The surface this antibody covered on cytochrome b5 from Flammeovirga was mostly loop, with a little helix at one edge. It offered an exposed glutamate, a stretch rich in arginine and lysine, and a hydrophobic patch of leucine, valine and phenylalanine beside a histidine.

The target sequence: MEKITRSQLSLRNGQDKEEIWVAFEGKVYDMSNSRLWKNGKHYEHWAGQDLTPEMKDAPHTAFVFDKFDPIGELVD

The starting antibody Fv: VH: EVQLVESGGGLVKPGGSLRLSCAASGFTFSSYWMSWVRQTPEKRLEWVATIRQLGNTKYFPDSVQGRFTISRDNAKNSLYLQMNSLRAEDTAVYYCARDGDYTSPDDEDSWGQGTTVTVSS VL: DIVMTQTPLSLSVTPGQPASISCKSSQSLLDQEGANILNWYLQKPGQSPQLLIYLASKRASGVPDRFSGSGSGTDFTLKISRVEAEDVGVYYCLQDLKDPWTFGGGTKVEIK

Folding the sequences together gives this model.
């Protein structure tokens, strides 16, 4: 139910703040416990962003977030 | 040219304390998780501590929890391990390590040369 | 804690012959994306450990293609297709999936 602004999201990139948050298809996920997102990076993708445009066509998009519960909804 | 240089090892009695340092260069230190890993005299490798980029999140195994503290100074490109209540089983070579991620060859794990800690009566 | 078991404990290999090292975990190392979060390291005599393989099968930078990693879930193998003198040392697997992050006990490789 939490509403998360793009400004809040942009700081949670694992670099500016230690949280590693990613938005995909209107929902925000905390990826801090995923070893593939260490340092705020996942292959060529950076945390703290809405990655819907970058990831919707990727071969592995369907399961990147399948096992995560969203922590909020992206607003703005 | 990632370089990690550990220092501060030595001989200490059981129950004593020791502070290890690691000087980092050749990469953007503040962008990486950093770890300490130790190698016992029997050549076993044991993870000891990890600290995230800003120093706010830290991880420890049960064997050192409450006795060891990890810290970093990003302005000085330095990583530290404070070891208290030392035991004989803490005797090891202690390595400073940059935690790699899985994104590119430039971001792989890198380890220093190690510093030796001996805990003995 | 995830227990990592390596076999054999030591291996003597005639130069130019293959070598194979096993690493078994007490729990699956598959993450939620289906990646195996398993690394291999080589510690050459007098040196610190160096990354050889990550994600079970991907070679680290500068690692010769005679090294290959395979396996999934709980059973993993490191193979050296033709052992050379510079490959002498102790090989370790590491599970990087779940804290505490744990290493295998090591496999010493020697040249005969």
């Amino acid at each position: 139910m939490e509403k998360i602004t793009r400004s809040q999201l942009s700081l949670r990139n694992g670099q500016d703040k230690e949280e590693i948050w990613v938005a995909f298809e209107g929902k925000v996920y905390d990826m801090s416990n995923s070893r593939l997102w260490k340092n705020g990076k996942h292959y060529e993708h950076w945390a703290g962003q809405d990655l819907t445009p970058e990831m919707k066509d990727a071969p592995h998009t369907a399961f990147v977030f399948d096992k995560f519960d969203p922590i909020g909804e992206l607003v703005d | 040219e990632v370089q990690l240089v550990e220092s501060g090892g030595g001989l200490v009695k059981p129950g004593g304390s020791l502070r290890l340092s690691c000087a980092a260069s050749g990469f953007t230190f503040s962008s990486y998780w950093m770890s300490w890993v130790r190698q016992t005299p029997e050549k076993r490798l044991e993870w000891v501590a990890t600290i995230r980029q800003l120093g706010n999140t830290k991880y420890f195994p049960d064997s050192v929890q409450g006795r060891f503290t990890i810290s970093r100074d990003n302005a000085k490109n330095s990583l530290y391990l404070q070891m208290n209540s030392l035991r004989a089983e803490d005797t090891a070579v202690y390595y400073c390590a940059r935690d790699g991620d899985y994104t590119s060859p430039d971001d792989e794990d890198s380890w220093g040369q190690g510093t030796t800690v001996t805990v003995s009566s | 804690d995830i227990v990592m078991t390596q076999t054999p404990l030591s291996l003597s290999v005639t130069p130019g012959q293959p070598a194979s090292i096993s690493c078994k975990s007490s729990q699956s190392l598959l993450d939620q994306e289906g990646a195996n979060i398993l690394n291999w390291y080589l510690q050459k005599p007098g040196q610190s450990p160096q990354l050889l393989i990550y994600l079970a099968s991907k070679r680290a930078s500068g690692v010769p293609d005679r090294f290959s990693g395979s396996g999934s879930g709980t059973d993993f193998t490191l193979k050296i297709s033709r052992v050379e003198a510079e490959d002498v040392g102790v090989y370790y697997c590491l599970q990087d999936l779940k804290d505490p992050w744990t290493f295998g006990g090591g496999t010493k490789v020697e040249i005969k």

All structures and binding outcomes here were computed, and experiments might tell a different story. Numbering runs sequentially along each chain rather than by an antibody scheme, and antibody residues are marked heavy or light.

The first step was heavy N56K + light Q32P. Heavy N56 lay against target E18 and hydrogen-bonded to it through the backbone, while light Q32 rested on target K67 and F68. The modelled interaction was essentially unchanged, so the starting design stayed. Both replacements kept these contacts, which apparently did not require the original amide side chains.

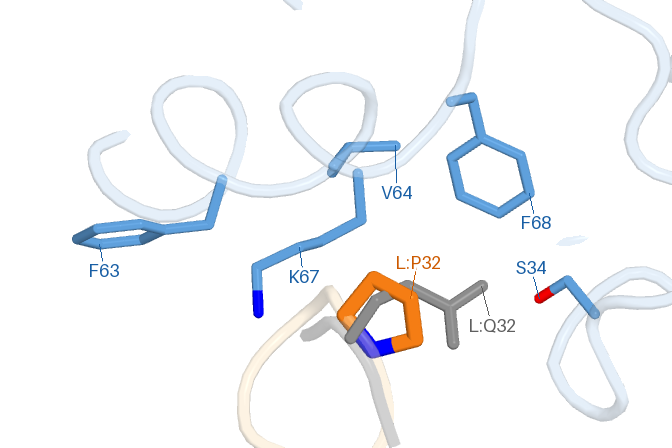
Light Q32P near target V64, K67 and F68, with the old side chain in gray, the new one in orange and target residues in blue. Dashes in these pictures mark polar contacts in a single prediction; the text goes by what most predictions agree on, which may be fewer bonds.

Next came heavy D99Y + light E33F. Heavy D99 grazed target R35, K38 and N39, while light E33 sat against target L36, H42 and V64, hydrogen-bonding to the histidine. The predicted loss was large, and no reliable pose emerged. Trading two acids for bulky rings may have suited this basic surface poorly.

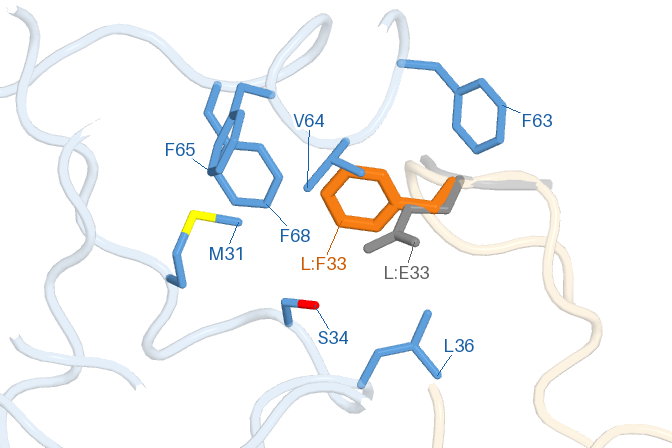
Light E33F, laid onto the earlier design's pose, near target L36, V64 and F68.

Heavy D106Y + light L97Y replaced an aspartate with no lasting target contact and a leucine that brushed target R35. The variant scored about level with the start in the prediction and was dropped. Neither tyrosine engaged the target more than its predecessor, and contacts gained and lost elsewhere may have balanced out.

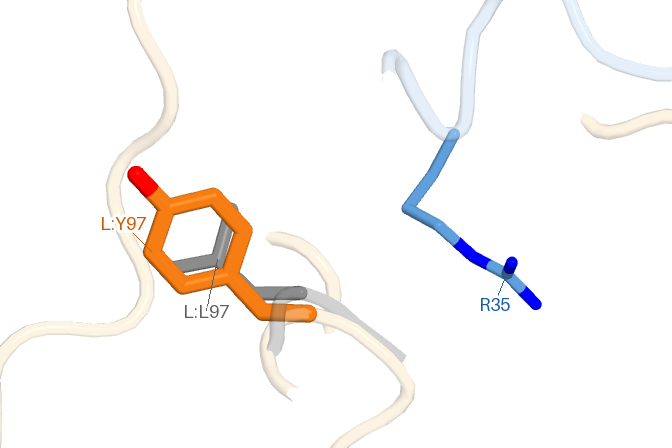
Light L97Y beside target R35.

In heavy Y32T + light E33V, the tyrosine had only skimmed target N39, whereas the glutamate had bonded to target H42. The modelled interaction got much weaker, with no dependable pose. Valine cannot make that hydrogen bond, a plausible cause, though the heavy swap could also have mattered.

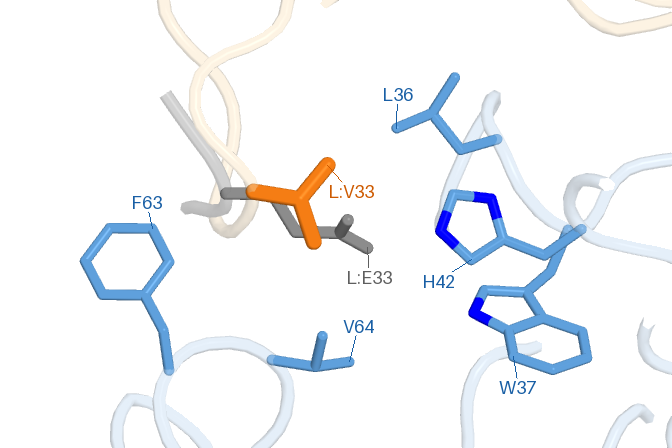
Light E33V near target L36, H42 and V64.

Heavy W33N + light L97I changed a tryptophan that lay against target K38 and bonded through its backbone to target N39, along with the leucine near target R35. The result was a predicted loss. The pose was uncertain, but a small asparagine would probably cover the lysine's hydrocarbon stem less well than an indole ring.

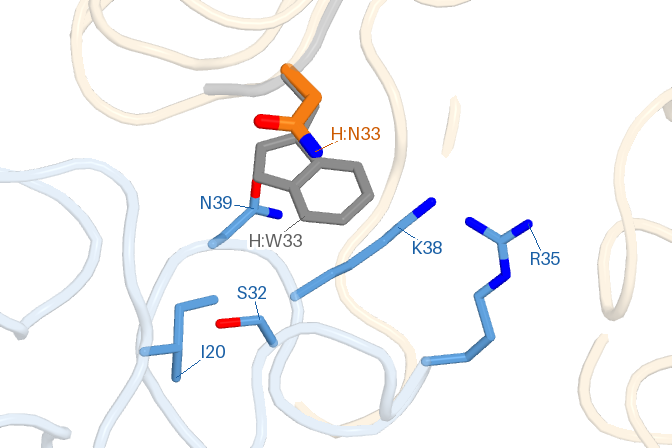
Heavy W33N near target R35, K38 and N39.

The next step was heavy N56K + light K98Q. The asparagine contacted target E18, and the light-chain lysine had no steady partner on the target. This brought a large predicted gain and became the best design so far. Heavy K56 kept the same contacts, heavy D99 formed a salt bridge with target K38, and the backbone of heavy G100 switched its hydrogen bond from target K38 to R35. Adding positive charge near a glutamate while removing it elsewhere may have improved the charge match. Still, heavy N56K had brought no gain alongside light Q32P, so neither swap could claim the credit alone.

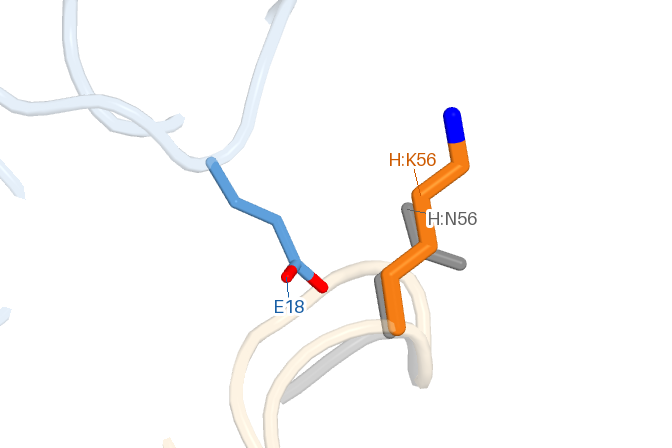
Heavy N56K beside target E18.

On that new base came heavy Y32H + light Q32L. The tyrosine still skimmed target N39, and the glutamine now hydrogen-bonded to target S34 while touching V64, K67 and F68. The pair was predicted to score below the best design so far. The histidine remained peripheral, and the leucine kept only target K67 and F68, so the missing polar contact may have contributed.

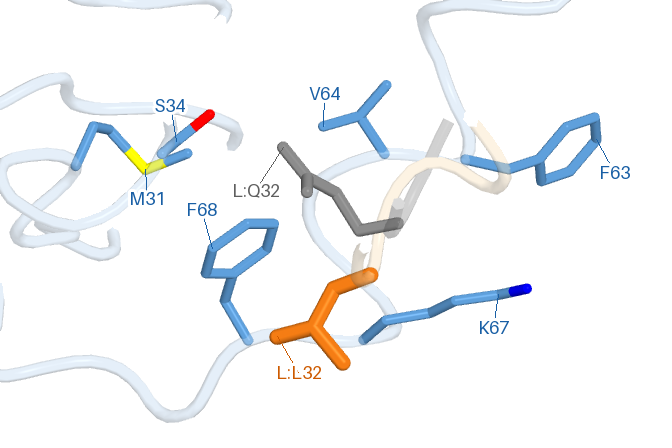
Light Q32L near target S34, V64, K67 and F68.

Heavy S31N + light W101Y altered a serine that bonded to target Q15 through both backbone and side chain, and a tryptophan now just reaching target K38. A large predicted loss followed. The asparagine lay against target Q15 without the side-chain bond, and the tyrosine found no steady contact. New salt bridges from light D96 and D99 apparently could not offset the contacts lost here and elsewhere.

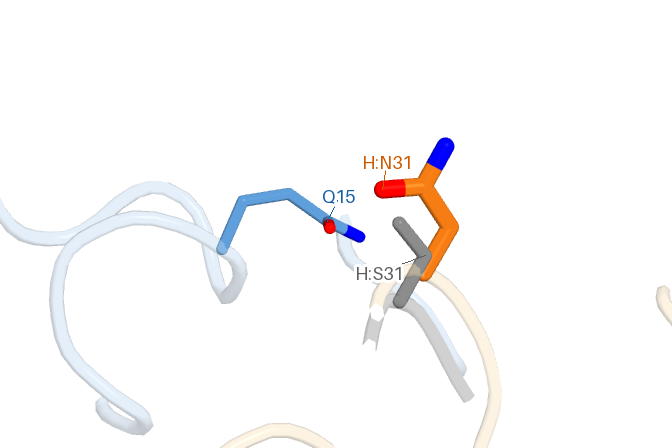
Heavy S31N beside target Q15.

Heavy S104W + light E33M replaced a serine at the fringe of target K41 and the glutamate bonded to target H42. The modelled interaction got weaker. The tryptophan spread across target K41, E44, H45 and W46, but the methionine kept only target L36 and V64, and neighboring light-chain contacts slipped. The added surface seemingly did not make up for the lost hydrogen bonds.

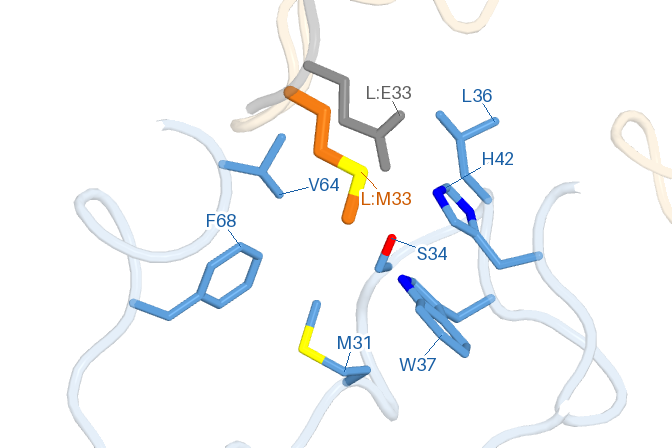
Light E33M near target L36, H42 and V64.

Heavy Q53Y + heavy G100Q changed a glutamine bonded to the backbone of target G14 and a glycine whose own backbone bonded to target R35. The prediction put this far below the best design so far and gave no trustworthy pose. Either larger residue might have crowded a close approach to the target.

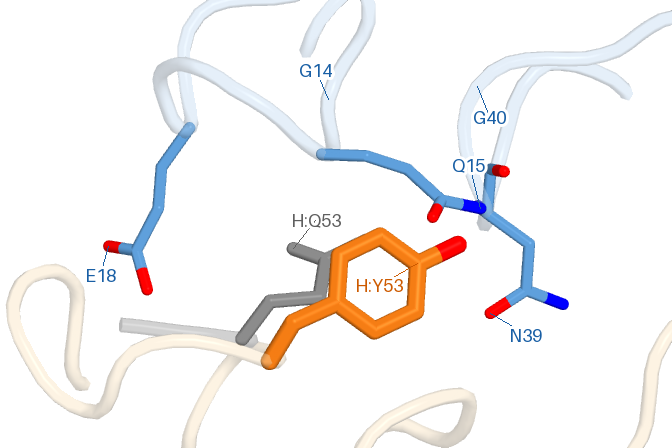
Heavy Q53Y near target G14, Q15 and N39.

Heavy Y32K + light W101R exchanged two aromatics that made only glancing contact, with target N39 and K38 respectively. The modelled interaction got stronger, and both swaps were carried forward. The lysine stayed peripheral, while the arginine sat near the like charges of target R35 and K38, so their own contacts did not explain the gain. The benefit may have been indirect: light D96 gained a backbone bond to target R35 and a salt bridge to target K38, and heavy Q53 bonded to target N39, although heavy S31 lost its side-chain bond and other contacts also went.

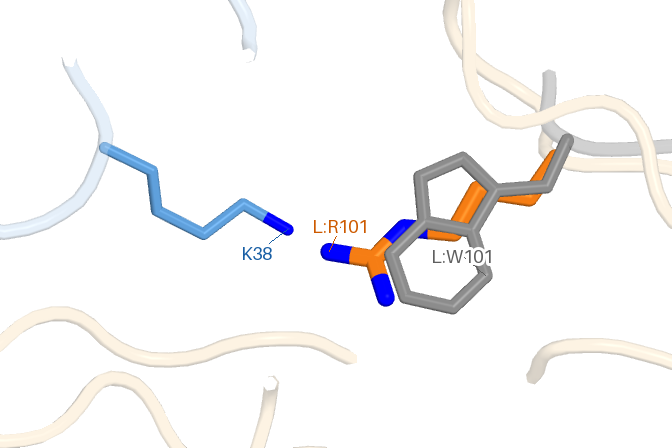
Light W101R beside target K38.

Then came heavy Q53N + light D99E. The glutamine bonded to target G14 and N39, and the aspartate formed a salt bridge with target R35. The outcome was a predicted gain, making this the best design so far. The shorter asparagine kept only the bond to target G14, while the longer glutamate kept its salt bridge and also lay along target R35. That extra reach may have helped, as may new bonds from heavy R52 to target S32 and N33.

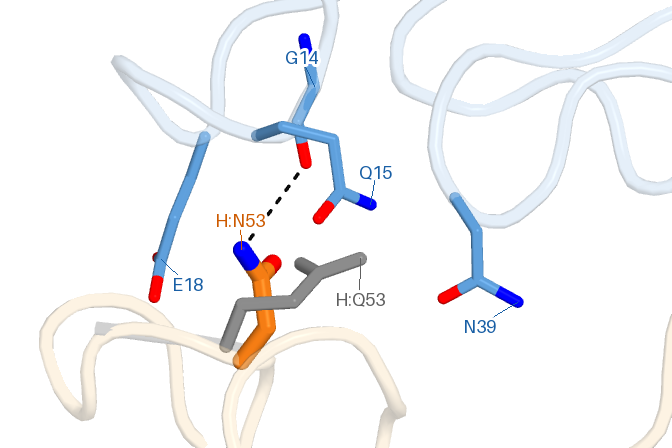
Heavy Q53N near target G14, Q15 and N39.

Heavy G100N + light I37F enlarged a glycine now grazing target K38 and N39 and an isoleucine resting on target R35. The modelled interaction became much weaker. The asparagine made a backbone bond to target K38 and the phenylalanine touched target R35 and L36, but heavy Y102 and light L55 both lost contact with that leucine. The added bulk may have displaced well-placed neighbors.

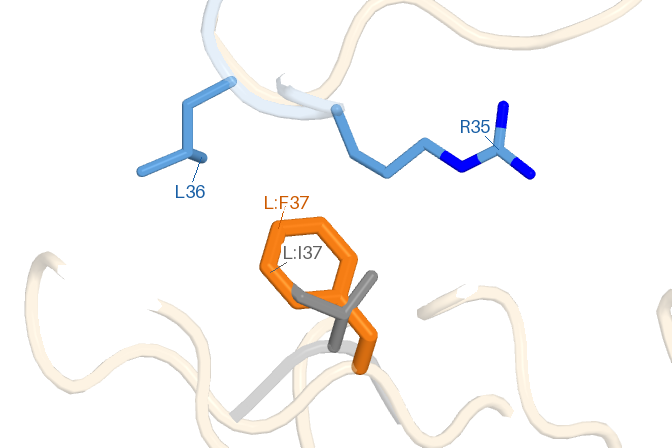
Light I37F beside target R35 and L36.

In light E33F + light D96E, the original glutamate hydrogen-bonded to target W37 and H42, and the aspartate bridged target R35 and K38. The predicted loss was large. The phenylalanine nestled among target M31, L36, W37, V64 and F68 but made neither hydrogen bond, and light E96 kept only the salt bridge to target R35. Precise polar pairing probably mattered more here than added hydrophobic contact.

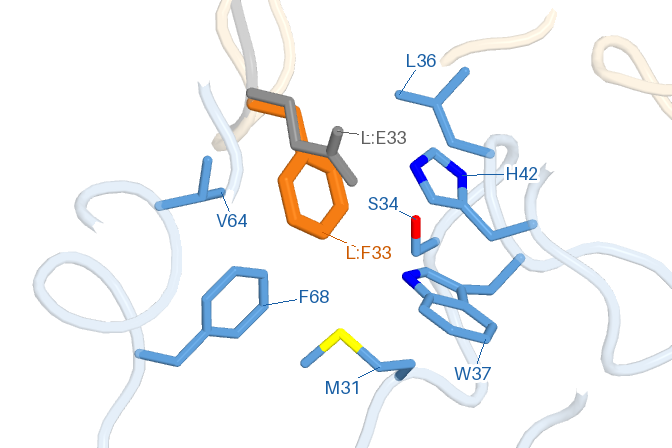
Light E33F near target L36, W37, H42 and F68.

Heavy S30L + light I37Q replaced a serine at the edge of target Q15 and the isoleucine on target R35. The variant scored far below the best design so far in the prediction. The leucine stayed marginal, the glutamine made no steady contact, and heavy Y102 came away from target R35. This suggested that the arginine's stem favored a compact nonpolar neighbor.

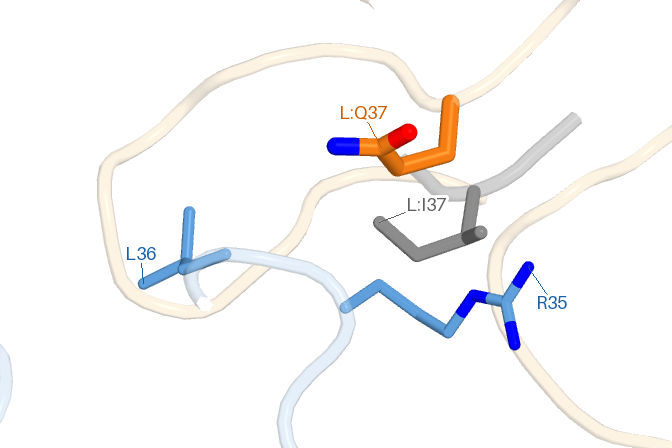
Light I37Q beside target R35 and L36.

Heavy Y102E + heavy T103K changed a tyrosine lying on target R35 and L36, and a threonine that touched target L36, H42 and Y43 and bonded to the backbone of the last. The modelled interaction got far weaker. The glutamate had no stable contact, and the lysine merely leaned on target Y43. Flexible charged side chains seemed poor substitutes on this partly hydrophobic patch.

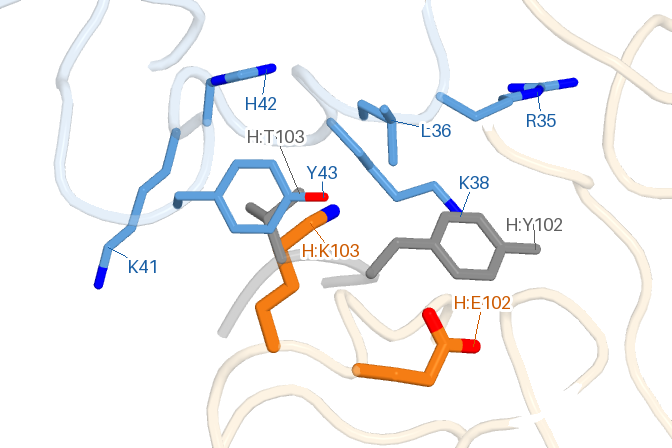
Heavy Y102E + heavy T103K near target R35, L36, H42 and Y43.

The best design overall carried heavy Y32K + Q53N + N56K and light K98Q + D99E + W101R. It was predicted to score far above the start, with a confidently modelled interface.

The final sequence: VH: EVQLVESGGGLVKPGGSLRLSCAASGFTFSSKWMSWVRQTPEKRLEWVATIRNLGKTKYFPDSVQGRFTISRDNAKNSLYLQMNSLRAEDTAVYYCARDGDYTSPDDEDSWGQGTTVTVSS VL: DIVMTQTPLSLSVTPGQPASISCKSSQSLLDQEGANILNWYLQKPGQSPQLLIYLASKRASGVPDRFSGSGSGTDFTLKISRVEAEDVGVYYCLQDLQEPRTFGGGTKVEIK

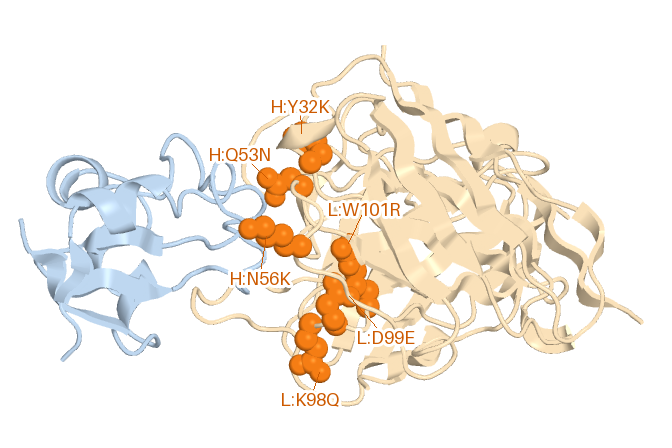
The final complex, with the target in pale blue, the antibody in pale orange and side chains that differ from the start as orange spheres.

The predictions favored a binder that met target R35 and K38 with well-placed acids: aspartates at light 96 and heavy 99, and glutamate at light 99. They also favored nonpolar cover for those long target side chains and for target L36, supplied by heavy W33, heavy Y102 and the compact light I37. Near target H42, the preferred residues combined close fit with hydrogen bonding, namely glutamate at light 33 and threonine at heavy 103. Target E18 was cradled by the backbone of heavy 54 to 57, while a small amide at heavy 53 reached target G14.

Because swaps came in pairs, lessons about single positions remained inferences. With that caution, the predictions argued against hydrophobic replacements for light E33, against enlarging heavy G100, against an aromatic or polar residue at light 37, and against charging heavy 102 and 103 together. They favored keeping this target's polar partners satisfied over simply covering more of its surface.